# Molecular recognition of a Paraburkholderia channel protein by a nanobody

The target was a mechanosensitive ion channel family protein from Paraburkholderia, possibly a single domain of it.

Target sequence: MINYSSGGTQRIEVEVELAERKDVDAAIGELKKLIADDPRVLSGATLAPVVTVAGYPDDGGATLRIAAWVRTPDVPLAGGDLQAHAQAALEQAGCPVAA

Starting nanobody, numbered sequentially along the chain: EVQLVESGGGLVQAGGSLRLSCVASGIISDFKYAAWYRQPPGNERDWVATILGSRIYYADSVKGRFTVSRDNAKNTLYLQMNSLEPEDTATYYCWDLLNGIWGQGTLVTVSS

Predicted starting complex, target first:
Amino acid sequence: MINYSSGGTQRIEVEVELAERKDVDAAIGELKKLIADDPRVLSGATLAPVVTVAGYPDDGGATLRIAAWVRTPDVPLAGGDLQAHAQAALEQAGCPVAA
Amino acid sequence: EVQLVESGGGLVQAGGSLRLSCVASGIISDFKYAAWYRQPPGNERDWVATILGSRIYYADSVKGRFTVSRDNAKNTLYLQMNSLEPEDTATYYCWDLLNGIWGQGTLVTVSS
């Protein structure tokens, strides 16, 4: 029995590896634009999406994390789509992702 | 009852071009939030390109060769495919992210 998700939402997280730390601020801006344009990503005081720095690996890059809420029927594609879209958005904005 | 219908697939030689169309049937879609996917024979479905409002994103494998566009007057999403390679052989699907619906697919075969 699904008690609290019968018309519910689910939180998804994706990470992208940024090749250069100097690009972190620009990359966060681009990911926020990406999220704002995605109609599957919910917004509001209790469901607000976030983009954060999750870490700084030794290779000189940065790990960025997107956390967002989507409606349950959107979950099967949204995680994979958001990952692919984020990588493409960063590359197109001149913020190369790490291999 | 509500469907997206792809068309324009076919057999083409490497280096050639095709334009795929995707038309919404039943419910009018402006394709403001839409994507193209493809499924190569015997493989999983791969992302090709996405429109999110005014922004368009492409997979690396097609960037520079494929272009997404739409014609609001005809409620049609297009995929222009240039410089086709045998690796582009697949069934191509359109997806309306806002309405959450898939097309039935159109087969593209690129021969060497």
């Amino acid at each position: 029995m699904i008690n609290y998700s019968s018309g519910g939402t689910q939180r998804i997280e994706v990470e992208v590896e940024l090749a250069e730390r100097k690009d972190v601020d620009a990359a966060i801006g681009e990911l926020k634009k990406l999220i704002a344009d995605d109609p599957r990503v919910l917004s509001g005081a209790t469901l607000a999406p976030v983009v954060t720095v999750a870490g700084y690996p030794d290779d000189g890059g940065a790990t960025l994390r997107i956390a967002a809420w989507v409606r349950t029927p959107d979950v099967p594609l949204a995680g994979g789509d958001l990952q692919a879209h984020a990588q493409a958005a960063l590359e197109q904005a001149g913020c190369p992702v790490a291999a | 009852e509500v469907q997206l219908v792809e068309s324009g697939g076919g057999l083409v030689q490497a280096g050639g071009s095709l334009r795929l169309s995707c038309v919404a049937s039943g419910i009018i879609s402006d394709f403001k939030y839409a994507a193209w996917y493809r499924q190569p024979p015997g493989n999983e479905r791969d992302w090709v390109a996405t429109i999110l409002g005014s922004r368009i994103y492409y997979a690396d494998s097609v960037k520079g060769r494929f272009t997404v566009s739409r014609d609001n007057a005809k409620n049609t999403l297009y995929l222009q495919m240039n410089s086709l390679e045998p690796e582009d052989t697949a069934t191509y699907y359109c997806w309306d992210l806002l309405n959450g619906i898939w097309g039935q697919g159109t087969l593209v075969t690129v021969s060497s």

None of these binders was made or assayed, and all structures and effects on binding are predictions.

## The CDR loops and target residues D38, P39 and L77

Step 1 made the change L98→Q in CDR3, where leucine had only grazed the target's P39. Predicted binding was essentially unchanged, and the starting design remained the current lead. Glutamine grazed P39 too, so the position probably lay too far out for its polarity to matter.

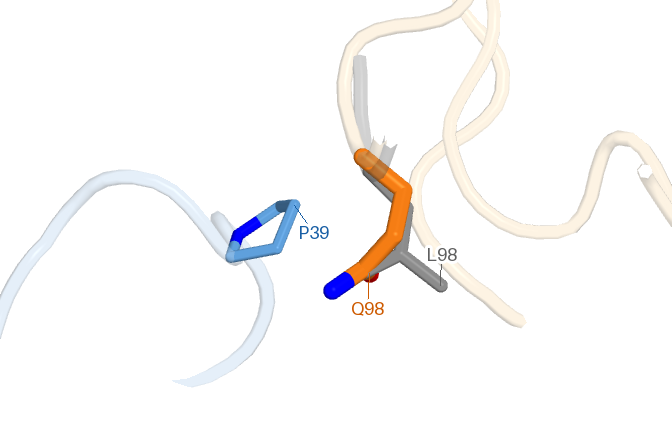
L98→Q beside target P39, with the old side chain gray, the new one orange and target residues blue. Each close-up shows one of several predicted models, with close polar atoms joined by dashes; the text goes by what most predictions agree on, which may be fewer bonds.

Step 2 tried L52→R in CDR2, replacing a leucine that rested against the target's D38. The variant came out far behind in the prediction. No reliable binding pose emerged. Although target aspartates lay nearby, a long, charged side chain may have been hard to accommodate there.

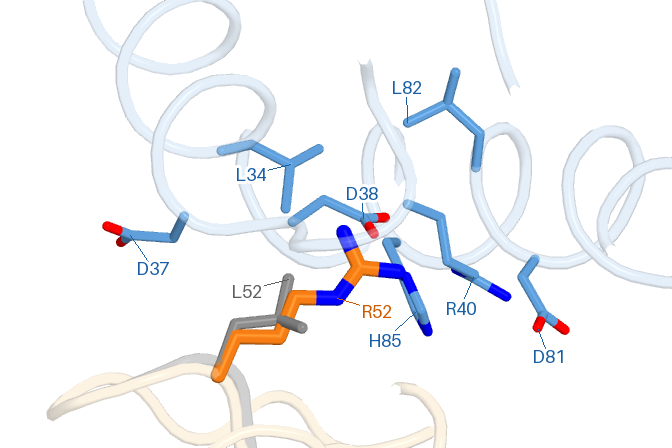
L52→R laid onto the earlier design's pose, with target D37, D38, R40 and H85.

Step 3 brought W95→H to CDR3, where tryptophan had leaned on the target's L77. The calculation strongly favored it, and it became the current lead. Histidine only brushed L77, and the binder's L97 loosened against target R40. Reduced contact does not explain the gain, though the smaller ring may have let the surrounding surfaces settle together.

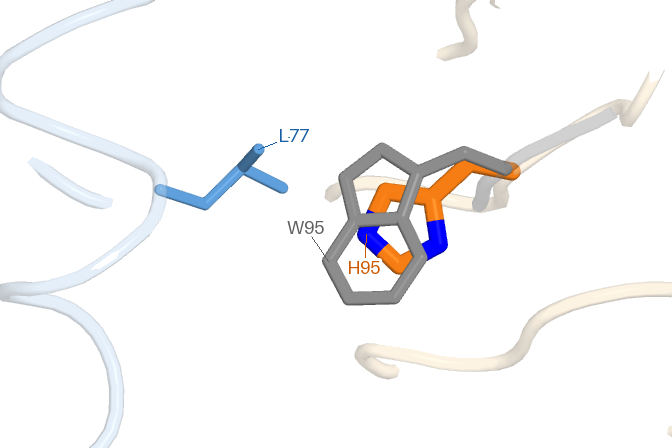
W95→H beside target L77.

## CDR2 and the target surface around D37 and H85

Step 4 combined L52→T, Y58→H and L98→Y. In the current lead, L52 lay against target D37 and D38, the backbone of Y58 hydrogen-bonded to target Q92, and L98 skimmed target P39. Predicted binding was much weaker. T52 scarcely reached D37, H58 lost the backbone bond, and the binder's R55 lost a salt bridge to D37. Y98 settled against P39 and the binder's Y33 gained contacts, but these apparently could not compensate.

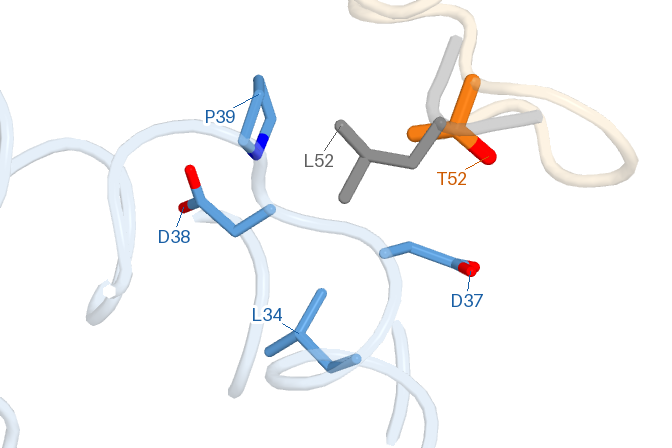
L52→T with target L34, D37, D38 and P39.

Step 5 made L52→V alone, shortening the side chain that spanned target D37 and D38. This design fell far behind in the prediction. Valine kept D37 but lost D38, and the binder's Y37 came away from target L77. Valine is also hydrophobic but branches closer to the backbone, suggesting that leucine's reach and shape mattered.

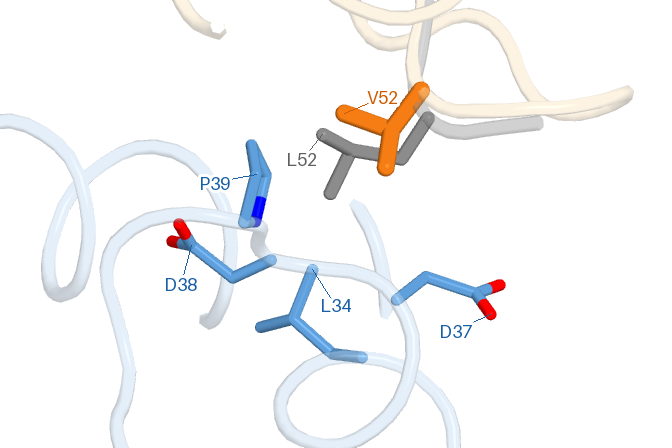
L52→V with target L34, D37, D38 and P39.

Step 6 joined R55→Y, I56→V and Y58→P. R55 had formed a salt bridge with target D37 while lying against the like-charged K33, and the backbones of I56 and Y58 had hydrogen-bonded to target Q92. The set was heavily disfavored by the calculation. Y55 made only glancing contact with K33 and D37. V56 kept its bond, whereas P58, lacking a backbone amide hydrogen, did not. Either the lost charge pair or the proline could have been responsible.

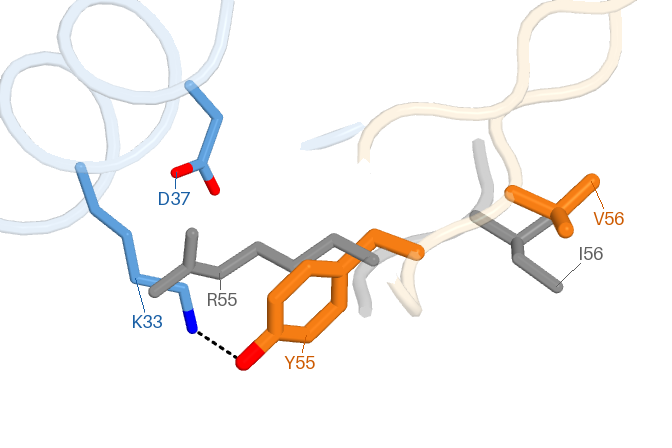
R55→Y and I56→V with target K33 and D37.

Step 7 placed an aromatic ring where leucine had met target D37 and D38, through L52→Y. Predicted binding weakened sharply. Yet tyrosine lay against target L34, D37 and D38 and hydrogen-bonded to D38 and H85. These contacts do not account for the loss. With larger and smaller replacements both faring poorly, the site seemed to demand a particular fit.

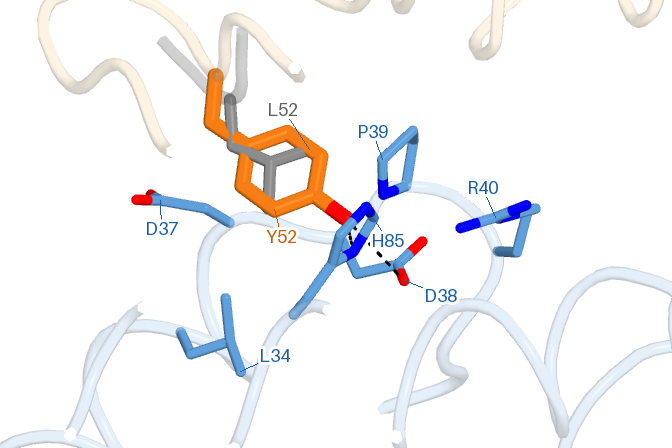
L52→Y among target L34, D37, D38 and H85.

Step 8 comprised L52→R, R55→K and L97→I. L52 had covered target D37 and D38, R55 had paired with D37 beside K33, and L97 had lightly touched target P39 and R40. The prediction put the variant far behind, with no dependable pose. Arginine at 52 had done the same alone, so little could be learned about the two conservative changes.

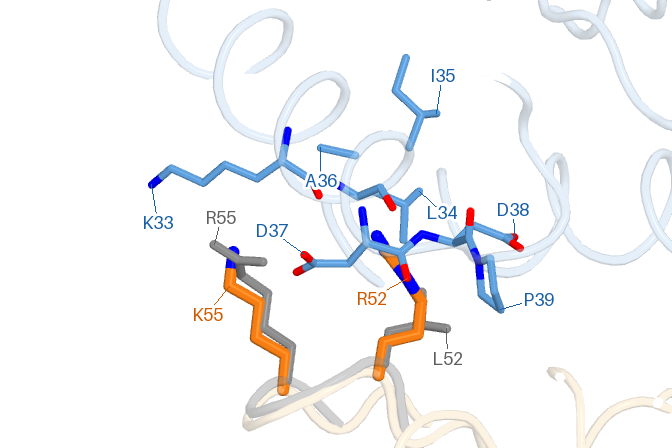
L52→R and R55→K laid onto the earlier design's pose, with target K33, D37 and D38.

Step 9 introduced T50→H, replacing a threonine that both nestled against and hydrogen-bonded to target H85. The calculation strongly disfavored the change and gave no trustworthy pose. An imidazole ring probably needed more room than this close contact allowed.

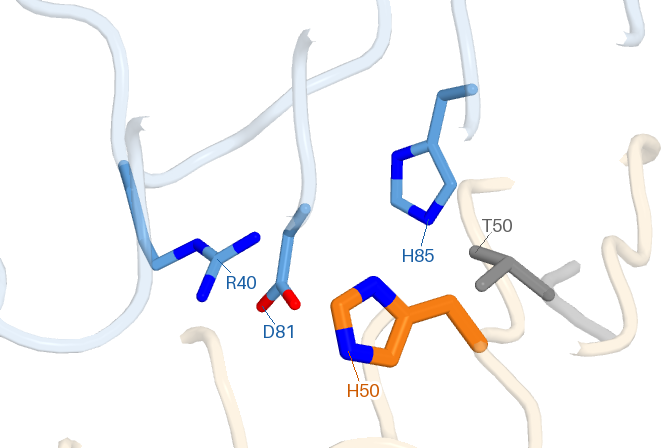
T50→H with target R40, D81 and H85.

Step 10 was Y57→I, removing a ring that lay across target L34, A88 and A89. It came out about level in the prediction and was not kept. Isoleucine rested on target H85 instead, while the binder's L52 slipped from D38 and R55 from K33. Another hydrophobic contact could apparently stand in for the ring.

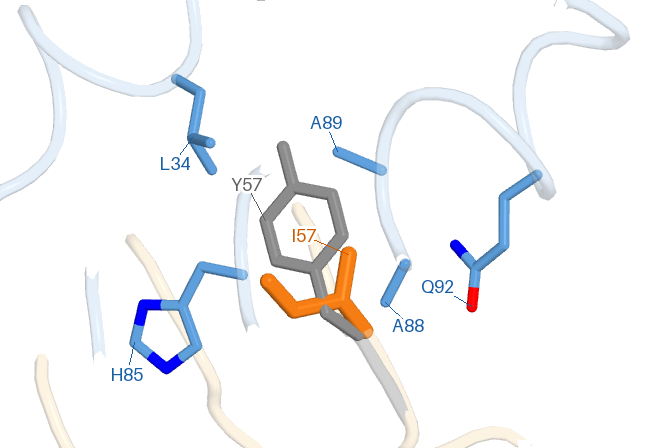
Y57→I with target L34, H85, A88 and A89.

Step 11 grouped R55→M, Y57→H and L98→G, altering the salt bridge to target D37, the ring over target L34, A88 and A89, and a faint contact with target P39. Predicted binding was far weaker, and the pose could not be established. Removing a charge while making position 57 more polar may have undermined the CDR2 contacts, but no change was isolated.

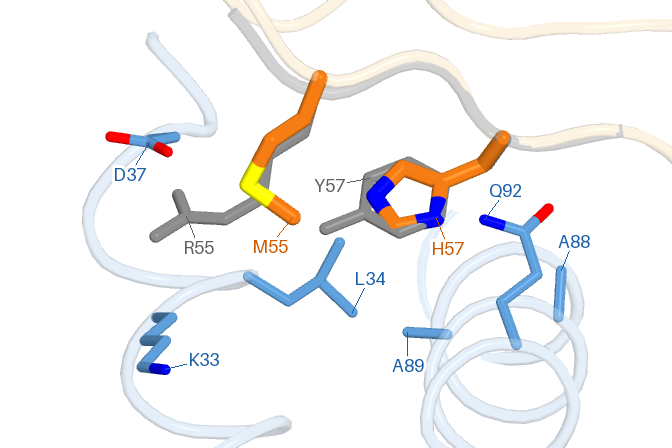
Y57→H and R55→M laid onto the earlier design's pose, with target K33, L34, D37 and A88.

## The rim of the interface

Step 12 made A34→S, I56→V and L98→Q. The binder's A34 had no consistent target contact, the backbone of I56 bonded to target Q92, and L98 grazed target P39. This combination came out ahead in the prediction and became the current lead. S34 remained out of contact, V56 only brushed Q92, and Q98 skimmed P39, while the binder's L97 closed on target R40. L98→Q had been neutral in the starting design, and the source of this gain was unclear.

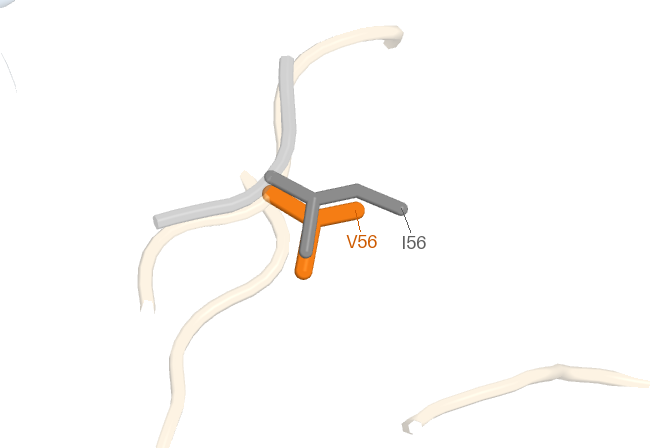
I56→V, with no target residue close enough to be drawn.

Step 13 introduced S29→Y, S54→D and G100→R at binder positions with no lasting target contact. Predicted binding was stronger, and all three changes passed into the current lead. Y29 and D54 stayed clear of the target, but R100 lay against target P73 and D74 and formed a salt bridge with D74. Reaching this acidic residue from CDR3 was the likeliest benefit, although the arginine was never tried alone.

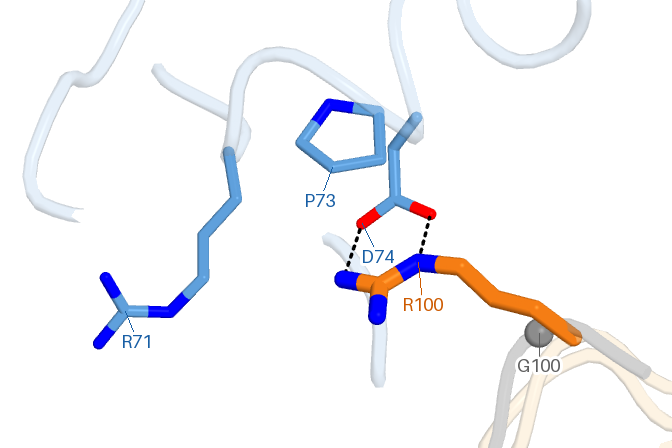
G100→R with target R71, P73 and D74.

## The target helices bearing L34, H85 and A88

Step 14 trimmed a methyl group from the partner of target H85 with T50→S. The calculation showed no real preference, and threonine was retained. Serine preserved both the close contact and the hydrogen bond, though the binder's L52 drew away from target D38. A small side chain with a hydroxyl seemed sufficient.

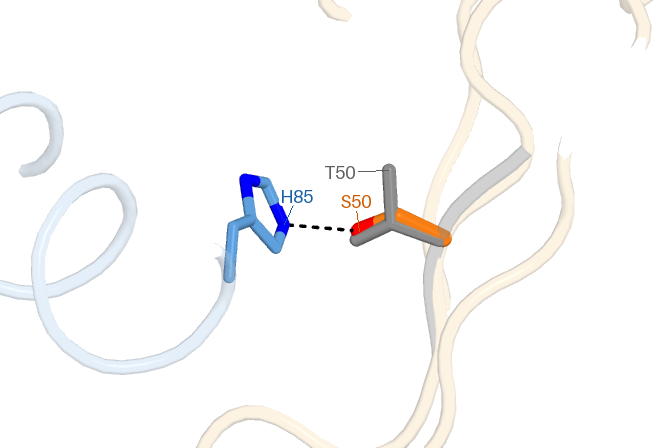
T50→S beside target H85.

Step 15 combined Y33→G, Y57→K and L97→M. The binder's Y33 had rested on target P39, Y57 had covered target L34, A88 and A89, and L97 had lightly touched target P39, R40 and D81. The result was far behind in the prediction. G33 hardly reached P39 and K57 held only A89, while M97 pressed against P39 and R40. Losing both rings and putting a charge on a nonpolar patch plausibly outweighed methionine's contribution.

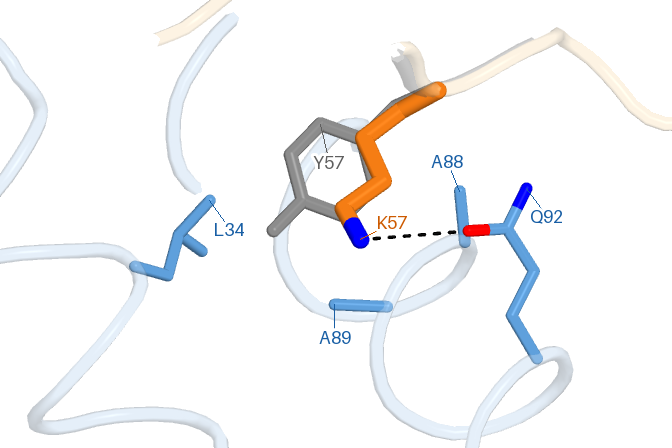
Y57→K with target L34, A88, A89 and Q92.

Step 16 paired Y57→F with two reversions, Y29→S and H95→W. Y57 had lain on target L34, A88 and A89, Y29 had been out of contact, and H95 had brushed target L77. Predicted binding dropped steeply. F57 kept tyrosine's contacts and added target H85 and Q92, S29 stayed clear, and W95 leaned on L77 again. However, the binder's Y37 loosened from target D81, W47 lost its hydrogen bond to H85, and R100 left P73. Given step 3, tryptophan was the chief suspect, perhaps because its bulk displaced neighboring contacts.

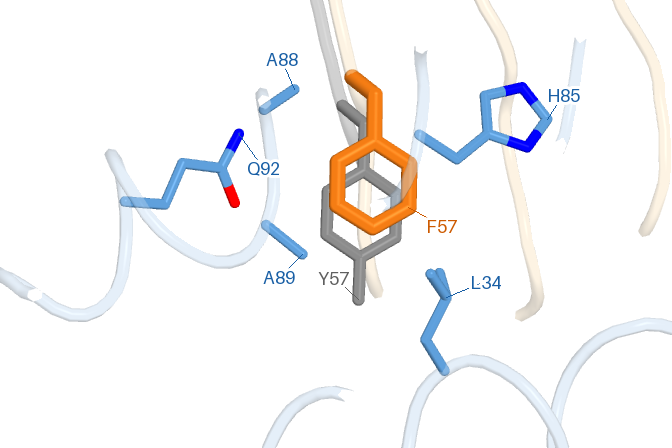
Y57→F with target L34, H85, A88, A89 and Q92.

Step 17 applied R55→Y, Y57→E and Y58→Q. In the current lead, R55 formed its salt bridge with target E30, Y57 covered target L34, A88 and A89, and Y58 grazed target A88 and Q92. The calculation disfavored the set by a wide margin and found no convincing pose. The changes removed a charge pair and brought a carboxylate to a nonpolar surface, either of which could have been costly.

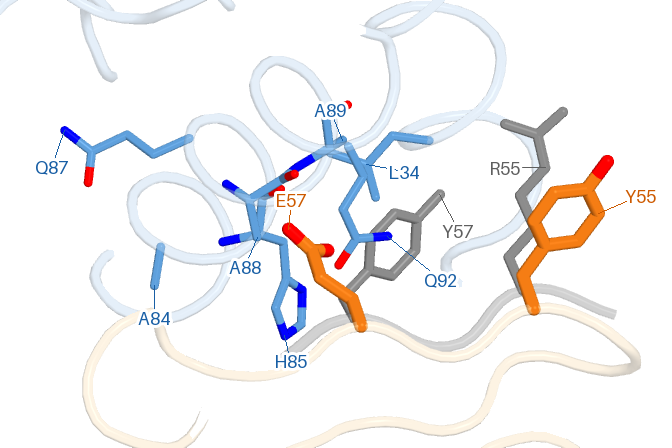
Y57→E and R55→Y laid onto the earlier design's pose, with target L34, H85, A88 and A89.

Step 18 made L52→K, R55→E and Y58→I, replacing the leucine on target D37 and D38, the arginine paired with target E30, and a tyrosine in slight contact with target A88 and Q92. Predicted binding was much weaker, with no reliable pose. Lysine may have fitted as poorly as the other replacements at 52, and E55 would probably have been repelled by the target's acidic residues.

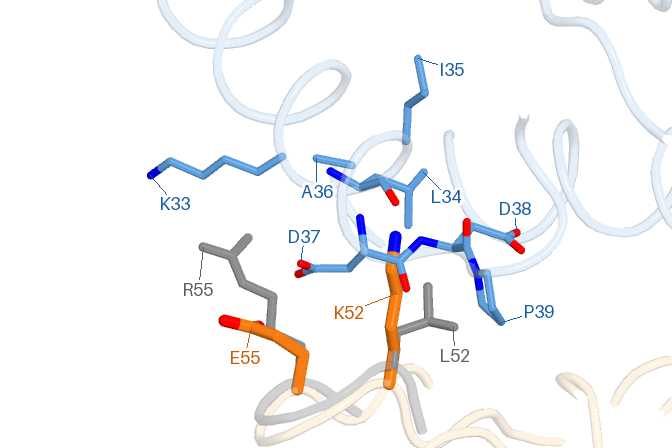
L52→K and R55→E laid onto the earlier design's pose, with target K33, L34, D37 and D38.

## The interface as a whole

The best design was that of step 13, carrying S29→Y, A34→S, S54→D, I56→V, W95→H, L98→Q and G100→R. It came out far ahead of the start in the prediction, and its interface was modelled with confidence.

Final sequence: EVQLVESGGGLVQAGGSLRLSCVASGIIYDFKYSAWYRQPPGNERDWVATILGDRVYYADSVKGRFTVSRDNAKNTLYLQMNSLEPEDTATYYCHDLQNRIWGQGTLVTVSS

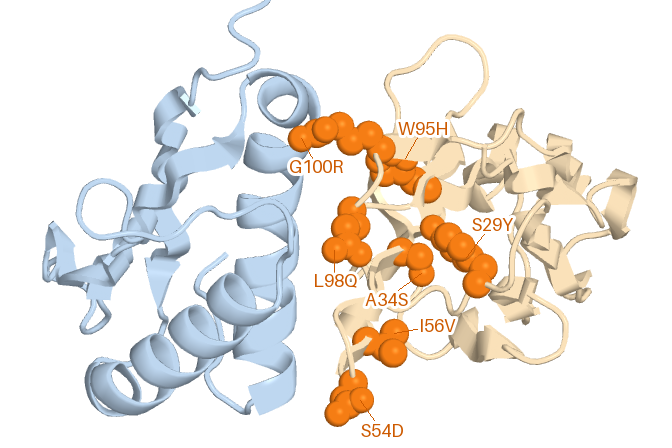
The final complex, with the target pale blue, the binder pale orange and the side chains that differ from the start as orange spheres.

The predictions favored a binder that covered the target's helices with both CDR2 and framework residues. In the framework, Y37 hydrogen-bonded to target D81 and joined W102 on target L77, while W47 lay over target A84, H85 and A88. These residues were never varied, so their importance is inferred from contacts alone. The binder's Y33 and Q98 rested on target P39, and the backbone of V56 bonded to target Q92.

In CDR2, the calculation favored a small hydroxyl-bearing residue at 50 for target H85, leucine at 52 for target D37 and D38, and tyrosine at 57 for target L34, A88 and A89, with isoleucine tolerated. Arginine at 55, within reach of target E30 or D37, was present in every lead, though it was only ever replaced alongside other changes. In CDR3, histidine was strongly favored over tryptophan at 95, and arginine at 100 probably helped by pairing with target D74.

The predictions argued against histidine at 50 and every tested replacement of L52 and, less certainly, against a charge at 57 or the loss of R55. Added contacts, as with tyrosine at 52, did not by themselves bring stronger predicted binding.